# Side-chain substitutions in a minibinder for a 14-3-3 protein

The target is a 14-3-3 domain-containing protein from Euteleostomi.

Target sequence: MTQPRNSLVQKARLAEQAERYDDMAAAMKSVTELNEALSNEERNLLSVAYKNVVGARRSSWRVISSIEQKTSTDGNEKKIEMVRAYREKIEKELEAVCQDVLNLLDNFLIKNCSDTQHETGPSRLVLVCSKTSLMSMAMAFKPLGQLC

Starting binder sequence: PSERVRIAAQLAMEAVSVMMDLLDALEDGESPDEPFEKLEDILNRLKGYFNAGKVEEIKEKAEEAAEDPSLIIQFVHDFMDLLFNEMQELIRNQ

Modelled complex:
């Protein structure tokens, strides 16, 4: 036992105000892994954190992919490789986030969801899962769509 | 990959991007009309690559979800299943 639950939730609130969503997600992941039902506020904190983590990576991926498309015919091999490597870095981060979300859903959130929690909490987490699944599909389809 | 697989994958990536926009609209309380219009066009173009009957089933679900936002998440997952299953079939047959 390394941190009290309330300290982790407070850390997530501070991280949100500081716009440090990676820290926010890590804190709420730790809260979820305590294997106790989440309150409405805690579910919202978890969903907001992962929405922002995924959203930022998705936005970065779109920017880098656009730059990659523009530079693919430049003949500048160093730039082409740097852009590709950076896109791949972002994709690995998205894969890790997707795995975190799926693990939290499968191992903690579904079994601990109370019957009285019909509001936005579970549907927000389902939206996060849906968006990460969509991004995973885009990453799987991208190599197939490239000209050979 | 074959030209057919390449073009179908490009359409699938477009569909994924528009489904992201659809989920953003649902979350933000914005109208889903523009995303659904784009998805209809993409689904019509997918008929040349995917099983036409299965594409038509997804089009019917899109029409239902356009009128009932509570169906949007299920529709997105059904469309994702179509994309995965039909891309696998297209790749296997190339």
């Amino acid at each position: 036992m390394t941190q009290p639950r309330n300290s982790l939730v407070q850390k997530a609130r501070l991280a949100e105000q500081a716009e440090r969503y990676d820290d926010m997600a890590a804190a709420m992941k730790s809260v979820t892994e305590l294997n106790e039902a989440l309150s409405n506020e805690e579910r919202n904190l978890l969903s907001v954190a992962y929405k922002n983590v995924v959203g930022a990576r998705r936005s970065s991926w779109r920017v880098i992919s656009s730059i990659e498309q523009k530079t693919s015919t430049d003949g500048n091999e160093k730039k082409i490789e740097m852009v590709r490597a950076y896109r791949e870095k972002i994709e690995k981060e998205l894969e890790a986030v997707c795995q975190d979300v799926l693990n939290l859903l499968d191992n903690f959130l579904i079994k601990n969801c109370s019957d009285t929690q019909h509001e936005t909490g579970p549907s927000r987490l389902v939206l996060v899962c849906s968006k990460t699944s969509l991004m995973s599909m885009a990453m799987a389809f991208k190599p197939l769509g490239q000209l050979c | 990959p074959s030209e057919r697989v390449r073009i179908a994958a490009q359409l699938a990536m477009e569909a994924v991007s528009v489904m992201m926009d659809l989920l953003d609209a649902l979350e933000d309380g914005e109208s889903p009309d523009e995303p659904f219009e784009k998805l209809e066009d993409i689904l019509n173009r997918l008929k040349g690559y995917f099983n036409a009957g299965k594409v038509e089933e997804i089009k019917e679900k899109a029409e239902e979800a356009a009128e009932d936002p509570s169906l949007i998440i299920q529709f997105v997952h059904d469309f994702m299943d179509l994309l995965f299953n039909e891309m696998q079939e297209l790749i296997r047959n190339q």

All structures here are computer models, and every effect on binding is predicted by scoring them rather than measured.

## M19Y+L83V

The calculation strongly disfavors M19Y+L83V, so the starting design remains the parent, the best design so far. In that binder, Met19 on helix 1 lies against target Leu134, and Leu83 on helix 4 against target Phe141. Tyrosine adds a rigid ring while valine shortens the reach, and either could upset this hydrophobic fit. The variant cannot be placed reliably, leaving its contacts unknown.

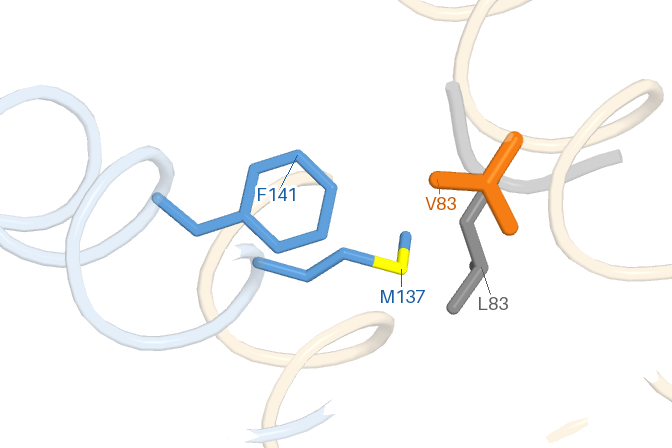
L83V overlaid on the parent's pose near target Met137 and Phe141, with the old side chain gray, the new one orange and target residues blue. Only one of the repeated predictions is pictured each time, with dashes for its possible hydrogen bonds; the description keeps to bonds found in a majority of the models.

## R6A+V16A

R6A+V16A is about level with the parent by the score and is not adopted. On binder helix 1, Ala6 retains arginine's contacts with target Gly145 and Leu147 but loses Gln146. Ala16 only grazes target Leu134, where valine packed, and binder Met20 loses target Lys131. Neither original side chain appears essential in this background.

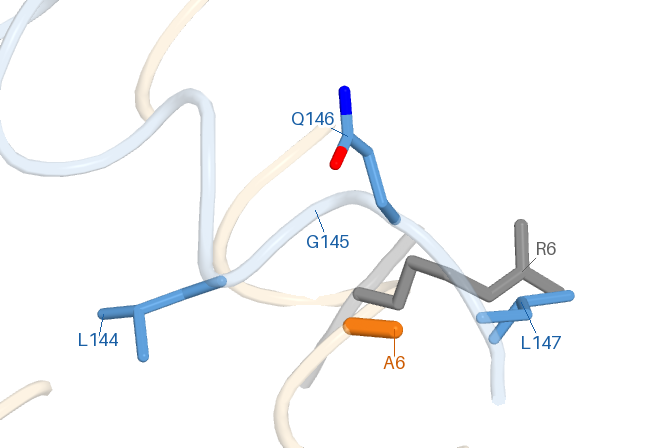
R6A beside target Leu144, Gly145, Gln146 and Leu147.

## L23V+M80S

By the score, L23V+M80S is inferior to the parent. Shortening binder Leu23 preserves contact with target Leu127 and Lys131 but gives up Ser130. On helix 4, Met80 spans target Ser133, Leu134 and Met137, whereas serine reaches only Met137. Binder His77 also loses its hydrogen bond to target Ser130. The smaller side chains probably leave this largely nonpolar surface less well covered.

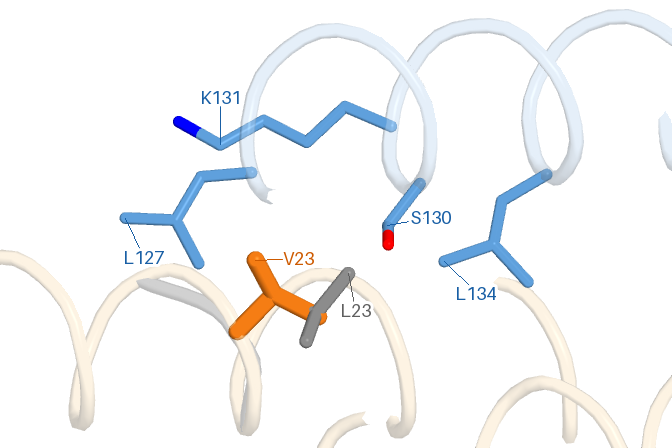
L23V near target Leu127, Ser130, Lys131 and Leu134, with the parent overlaid on the variant's pose.

## R6T+M80L

R6T+M80L is disfavored by the calculation. The parent's Arg6 rests along the target loop from Gly145 to Leu147, and its Met80 against a target helix. Leucine remains hydrophobic, but its branched shape may fit less well than flexible methionine. Without a dependable model of the complex, threonine could equally be responsible.

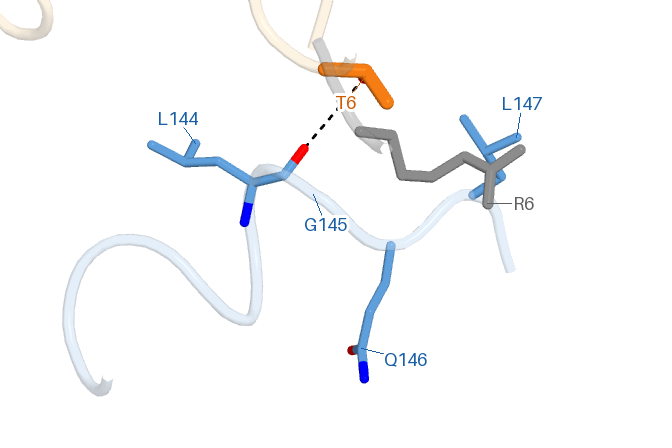
R6T alongside target residues Leu144 to Leu147.

## R6K+A9K+D28E

The triple substitution R6K+A9K+D28E is inferior by the score. In the parent, Arg6 meets the target loop, Ala9 sits against target Leu144, and Asp28 only brushes target Lys51. A long, charged lysine may be hard to accommodate where alanine faces a leucine, although the variant's placement is too uncertain to confirm this.

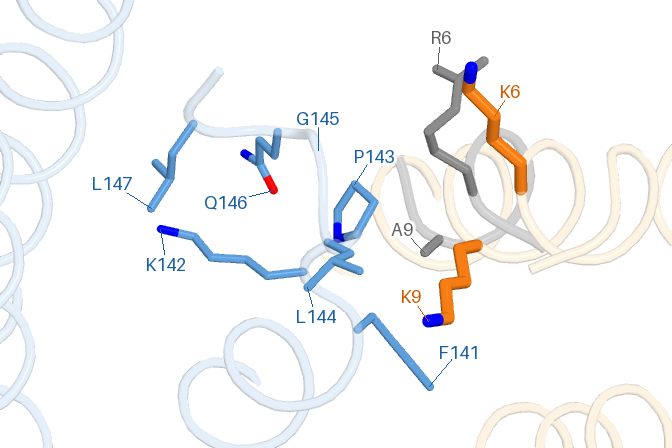
R6K and A9K with target residues Phe141 to Leu147.

## A9G+L83F

The calculation disfavors A9G+L83F, and the starting design is kept. Glycine removes the methyl group that meets target Leu144 and tends to destabilize helices. Phenylalanine adds bulk where binder Leu83 already reaches target Phe141. Either a gap or crowding is plausible, but no trustworthy arrangement emerges to distinguish them.

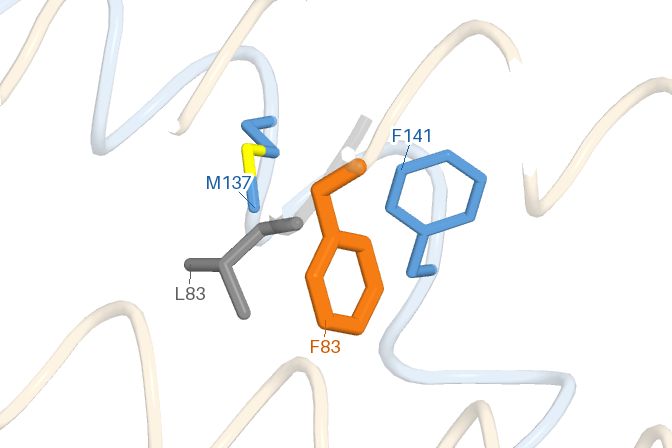
L83F next to target Met137 and Phe141.

## M13V+S17M+M20I

M13V+S17M+M20I is favored by the calculation and becomes the parent. On helix 1, Ser17 has no steady partner, but Met17 reaches target Arg58, Trp61, Arg62 and Met135, with a backbone hydrogen bond to Arg62. Methionine suits such a site because it can lie along both an aromatic ring and the nonpolar stems of arginines.

Binder Val13 keeps target Phe141 and exchanges Lys142 for Ala138, while binder Ile20 keeps target Arg58, Leu134 and Met135 but loses Lys131. Elsewhere, binder Asp21 gains a salt bridge to target Arg62, and binder Leu83 parts from target Phe141. The new packing at position 17 is an attractive explanation, but the three substitutions are not tested separately.

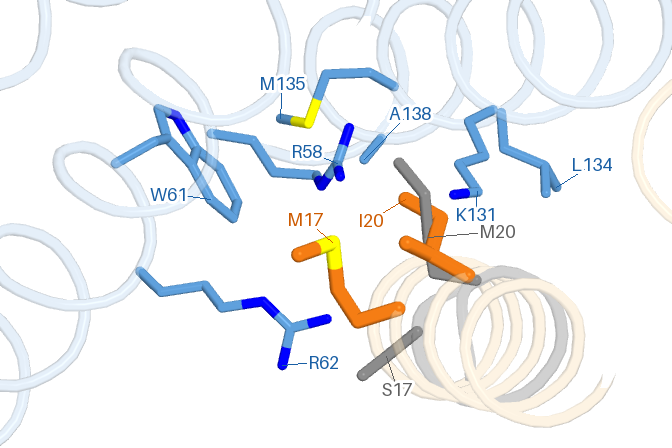
M20I and S17M among target Arg58, Trp61, Arg62, Leu134 and Met135.

## L23M+D24I+E27Y

Against the new parent, L23M+D24I+E27Y is far inferior by the score. Binder Asp24 and Glu27 both form salt bridges with target Lys131, and Glu27 also pairs with target Lys51. Binder Leu23 packs alongside. The variant has no well-defined position on the target, plausibly because isoleucine and tyrosine cannot balance these positive charges.

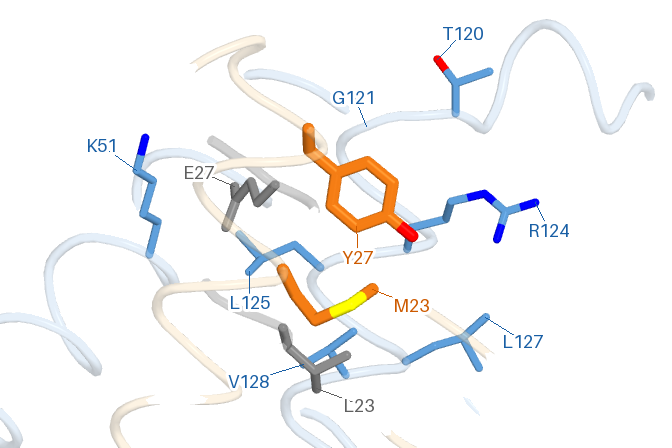
E27Y and L23M near target Lys51, Arg124 and Leu127.

## Q10M+D24E

Q10M+D24E is heavily disfavored by the calculation. Binder Gln10 hydrogen-bonds to the backbone of target Gly145, a role the methionine side chain is poorly equipped to fill. Glutamate preserves the charge of binder Asp24, but its extra length might misalign the bridge to target Lys131. Both ideas remain inferences, since the variant's contacts are unresolved.

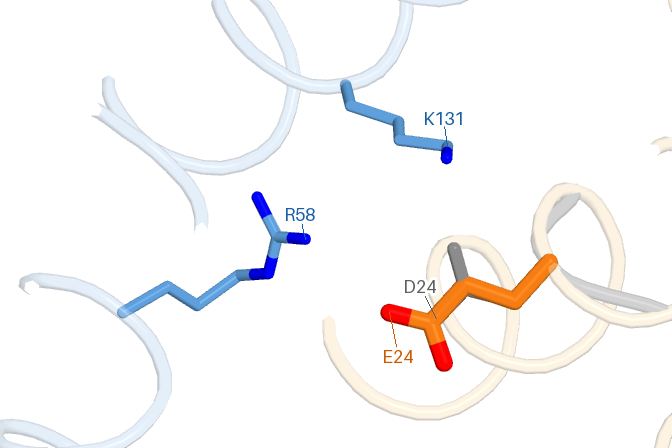
D24E superimposed on the parent's pose beside target Arg58 and Lys131.

## L26Q+I91A

The score rates L26Q+I91A far inferior to the parent. Binder Leu26 only skims target Pro122 and Leu127, and binder Ile91 scarcely reaches target Leu144. These slight contacts explain neither the large drop nor the lack of a reliable complex. The two hydrophobic residues may instead support the binder's own fold.

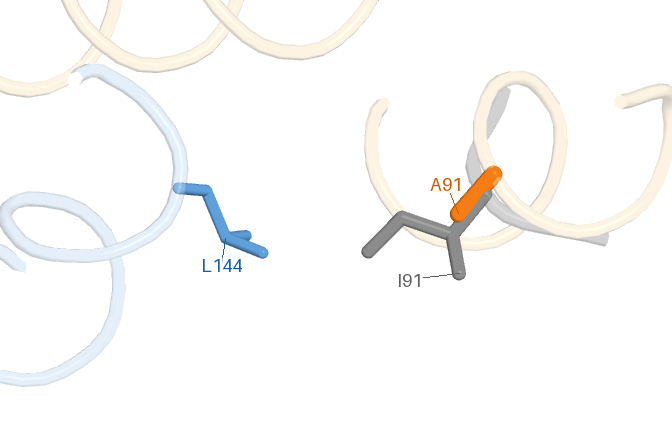
I91A overlaid on the parent's pose near target Leu144.

## D24F+L83Y

The calculation strongly disfavors D24F+L83Y. Phenylalanine cannot reproduce the salt bridge from binder Asp24 to target Lys131, and tyrosine puts a larger, polar-tipped ring where binder Leu83 now meets target Met137. Lost charge pairing and crowding may both contribute, though the modelled arrangement is uncertain.

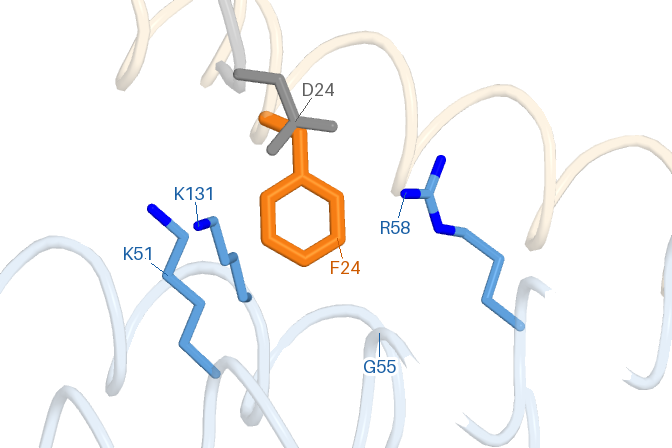
D24F with target Lys51, Gly55, Arg58 and Lys131.

## D24E+L26A+E27N

D24E+L26A+E27N proves far inferior by the score. On helix 1, it lengthens Asp24, trims Leu26 and removes the charge through which Glu27 pairs with target Lys51 and Lys131. No convincing binding mode results. Polarity alone may be insufficient at position 27, but the other two positions have also changed in earlier disfavored variants.

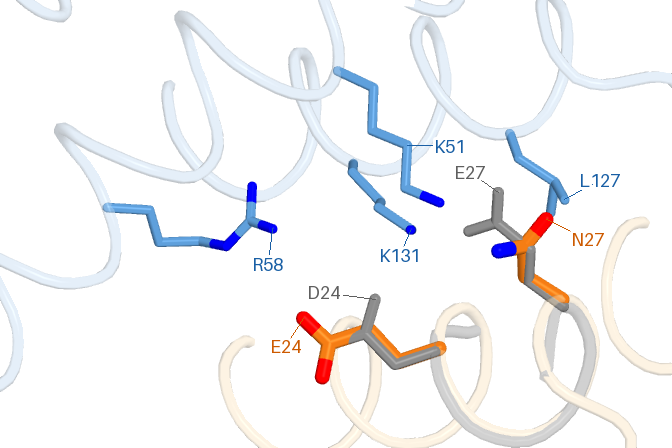
E27N and D24E placed on the parent's pose near target Lys51, Arg58, Leu127 and Lys131.

## V5P+I20Q+E27T

V5P+I20Q+E27T is sharply disfavored by the calculation. Proline can distort helix 1, glutamine brings a polar amide where binder Ile20 covers target Leu134 and Met135, and threonine cannot make the salt bridges of binder Glu27. Any of these could account for the model's failure to settle on a placement.

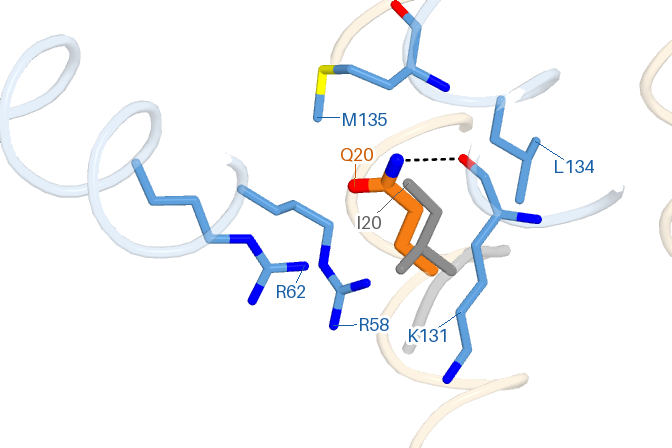
I20Q amid target Arg58, Arg62, Lys131, Leu134 and Met135.

## V16A+M87N

By the score, V16A+M87N is inferior, and the parent stands. Binder Val16 contacts target Leu134, Met137 and Ala138, whereas alanine retains only Leu134. On helix 4, Asn87 still meets target Phe141, but an amide is probably a poorer partner for that ring than methionine. Binder Pro1 loses target Leu144, and a new salt bridge from binder Glu27 to target Arg124 evidently does not compensate.

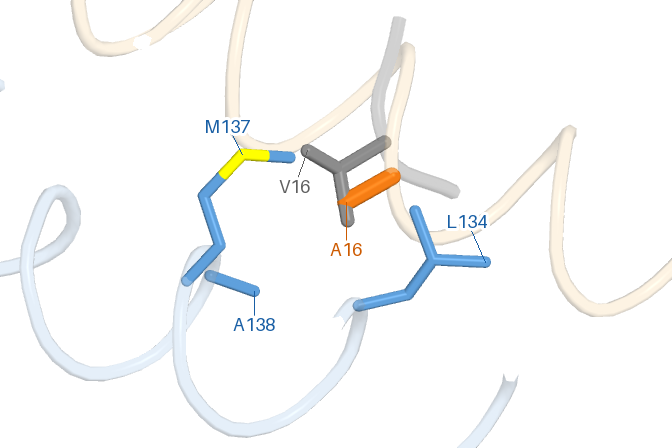
V16A facing target Leu134, Met137 and Ala138.

## Q10N+V16A

Q10N+V16A is superior by the score and is carried forward. Asparagine is shorter than glutamine but keeps the amide group, and the hydrogen bond to the backbone of target Gly145 persists. Binder Ala16 again retains only target Leu134, while binder Ile20 gains target Lys131 and binder Arg6 loses target Gln146.

These contacts do not clearly explain the gain. V16A has now appeared in neutral, disfavored and favored variants, suggesting that the accompanying substitutions and background matter.

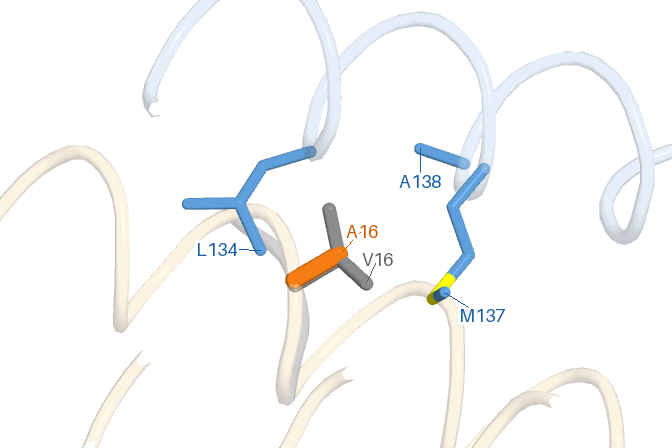
V16A in the Q10N+V16A variant, with target Leu134, Met137 and Ala138.

## I73K+F84V

The calculation strongly disfavors I73K+F84V relative to the updated parent. On helix 4, Ile73 nestles against target Pro122, Val126 and Leu127, while Phe84 makes only glancing contact with target Met137 and Phe141. Placing lysine's charge against a nonpolar patch is a likely cost, but the variant cannot be positioned with confidence and valine may contribute.

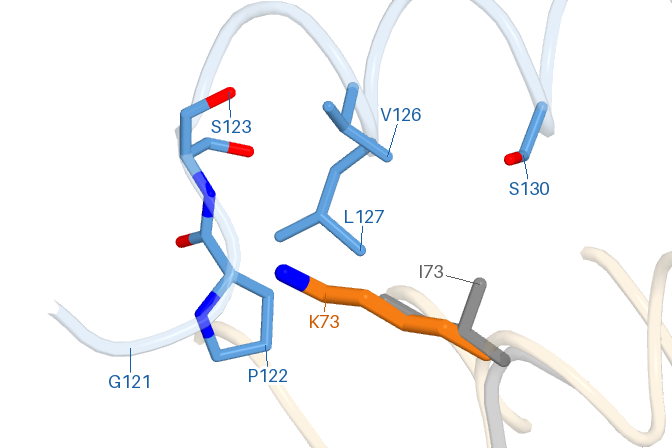
I73K superimposed on the parent's pose near target Pro122, Val126, Leu127 and Ser130.

## I73V+F84K

I73V+F84K is favored by the calculation and replaces the parent. Binder Val73 keeps hydrophobic contact with target Pro122 and Val126 while giving up Leu127. Binder Lys84 stays as marginal as phenylalanine, perhaps leaving its charge in water.

Elsewhere, binder Asp28 gains a salt bridge to target Lys51, and binder Phe79 and Leu83 pick up target Leu134 and Phe141, respectively. Binder Ala16 loses its packing on target Leu134, and binder Leu23 and His77 lose target Ser130. The benefit may come from this wider adjustment and cannot be assigned to either substitution.

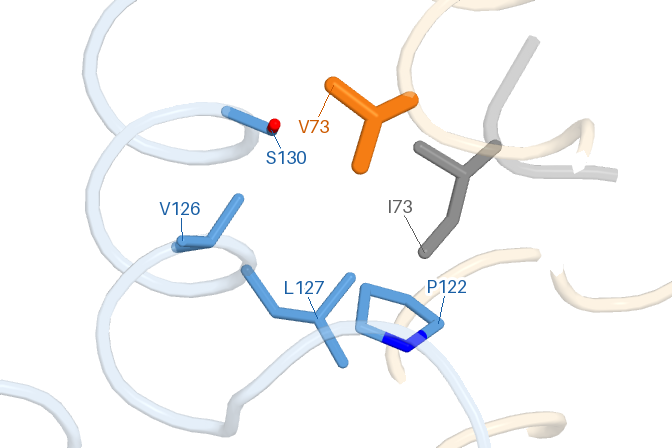
I73V beside target Pro122, Val126, Leu127 and Ser130.

## The final design

The best design overall carries Q10N+M13V+V16A+S17M+M20I+I73V+F84K. It is far superior to the starting design by the score, and its interface is predicted with confidence.

Final binder sequence: PSERVRIAANLAVEAAMVMIDLLDALEDGESPDEPFEKLEDILNRLKGYFNAGKVEEIKEKAEEAAEDPSLIVQFVHDFMDLLKNEMQELIRNQ

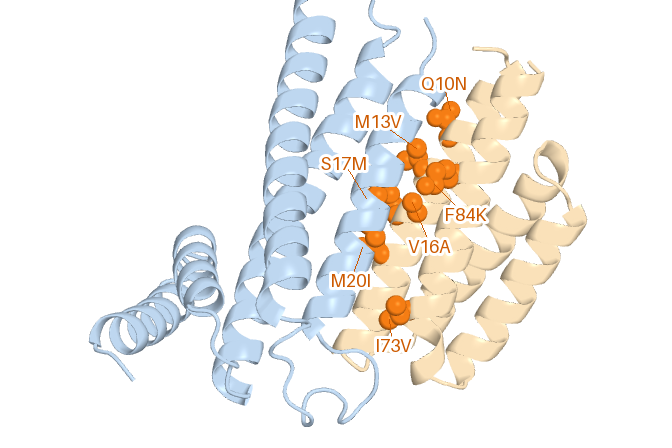
The final complex, with the target pale blue, the binder pale orange and side chains that differ from the start as orange spheres.

## What this target wants from a binder

The predictions favor nonpolar side chains along target Leu134, Met135, Met137 and Phe141. The binder supplies Val13, Met19 and Ile20 from helix 1, and Val76, Phe79, Met80, Leu83 and Met87 from helix 4. Binder Met17 extends this surface to target Trp61, a branched hydrophobic residue at position 73 covers target Pro122 and Val126, and binder Ala9 fits against target Leu144.

They also favor acidic residues at binder positions 21, 24, 27 and 28, facing target Lys51, Arg58, Arg62, Arg124 and Lys131, and an amide at binder position 10 for the backbone of target Gly145. Alanine at 16 and lysine at 84 can be accommodated.

The calculations argue against replacing binder Asp24 or Glu27, reshaping Ala9, Met80 or Leu83, introducing polar side chains at 20, 73 or 87, and treating Leu26 as expendable because it hardly meets the target. Since every variant combines substitutions, these preferences are inferred from patterns rather than established position by position.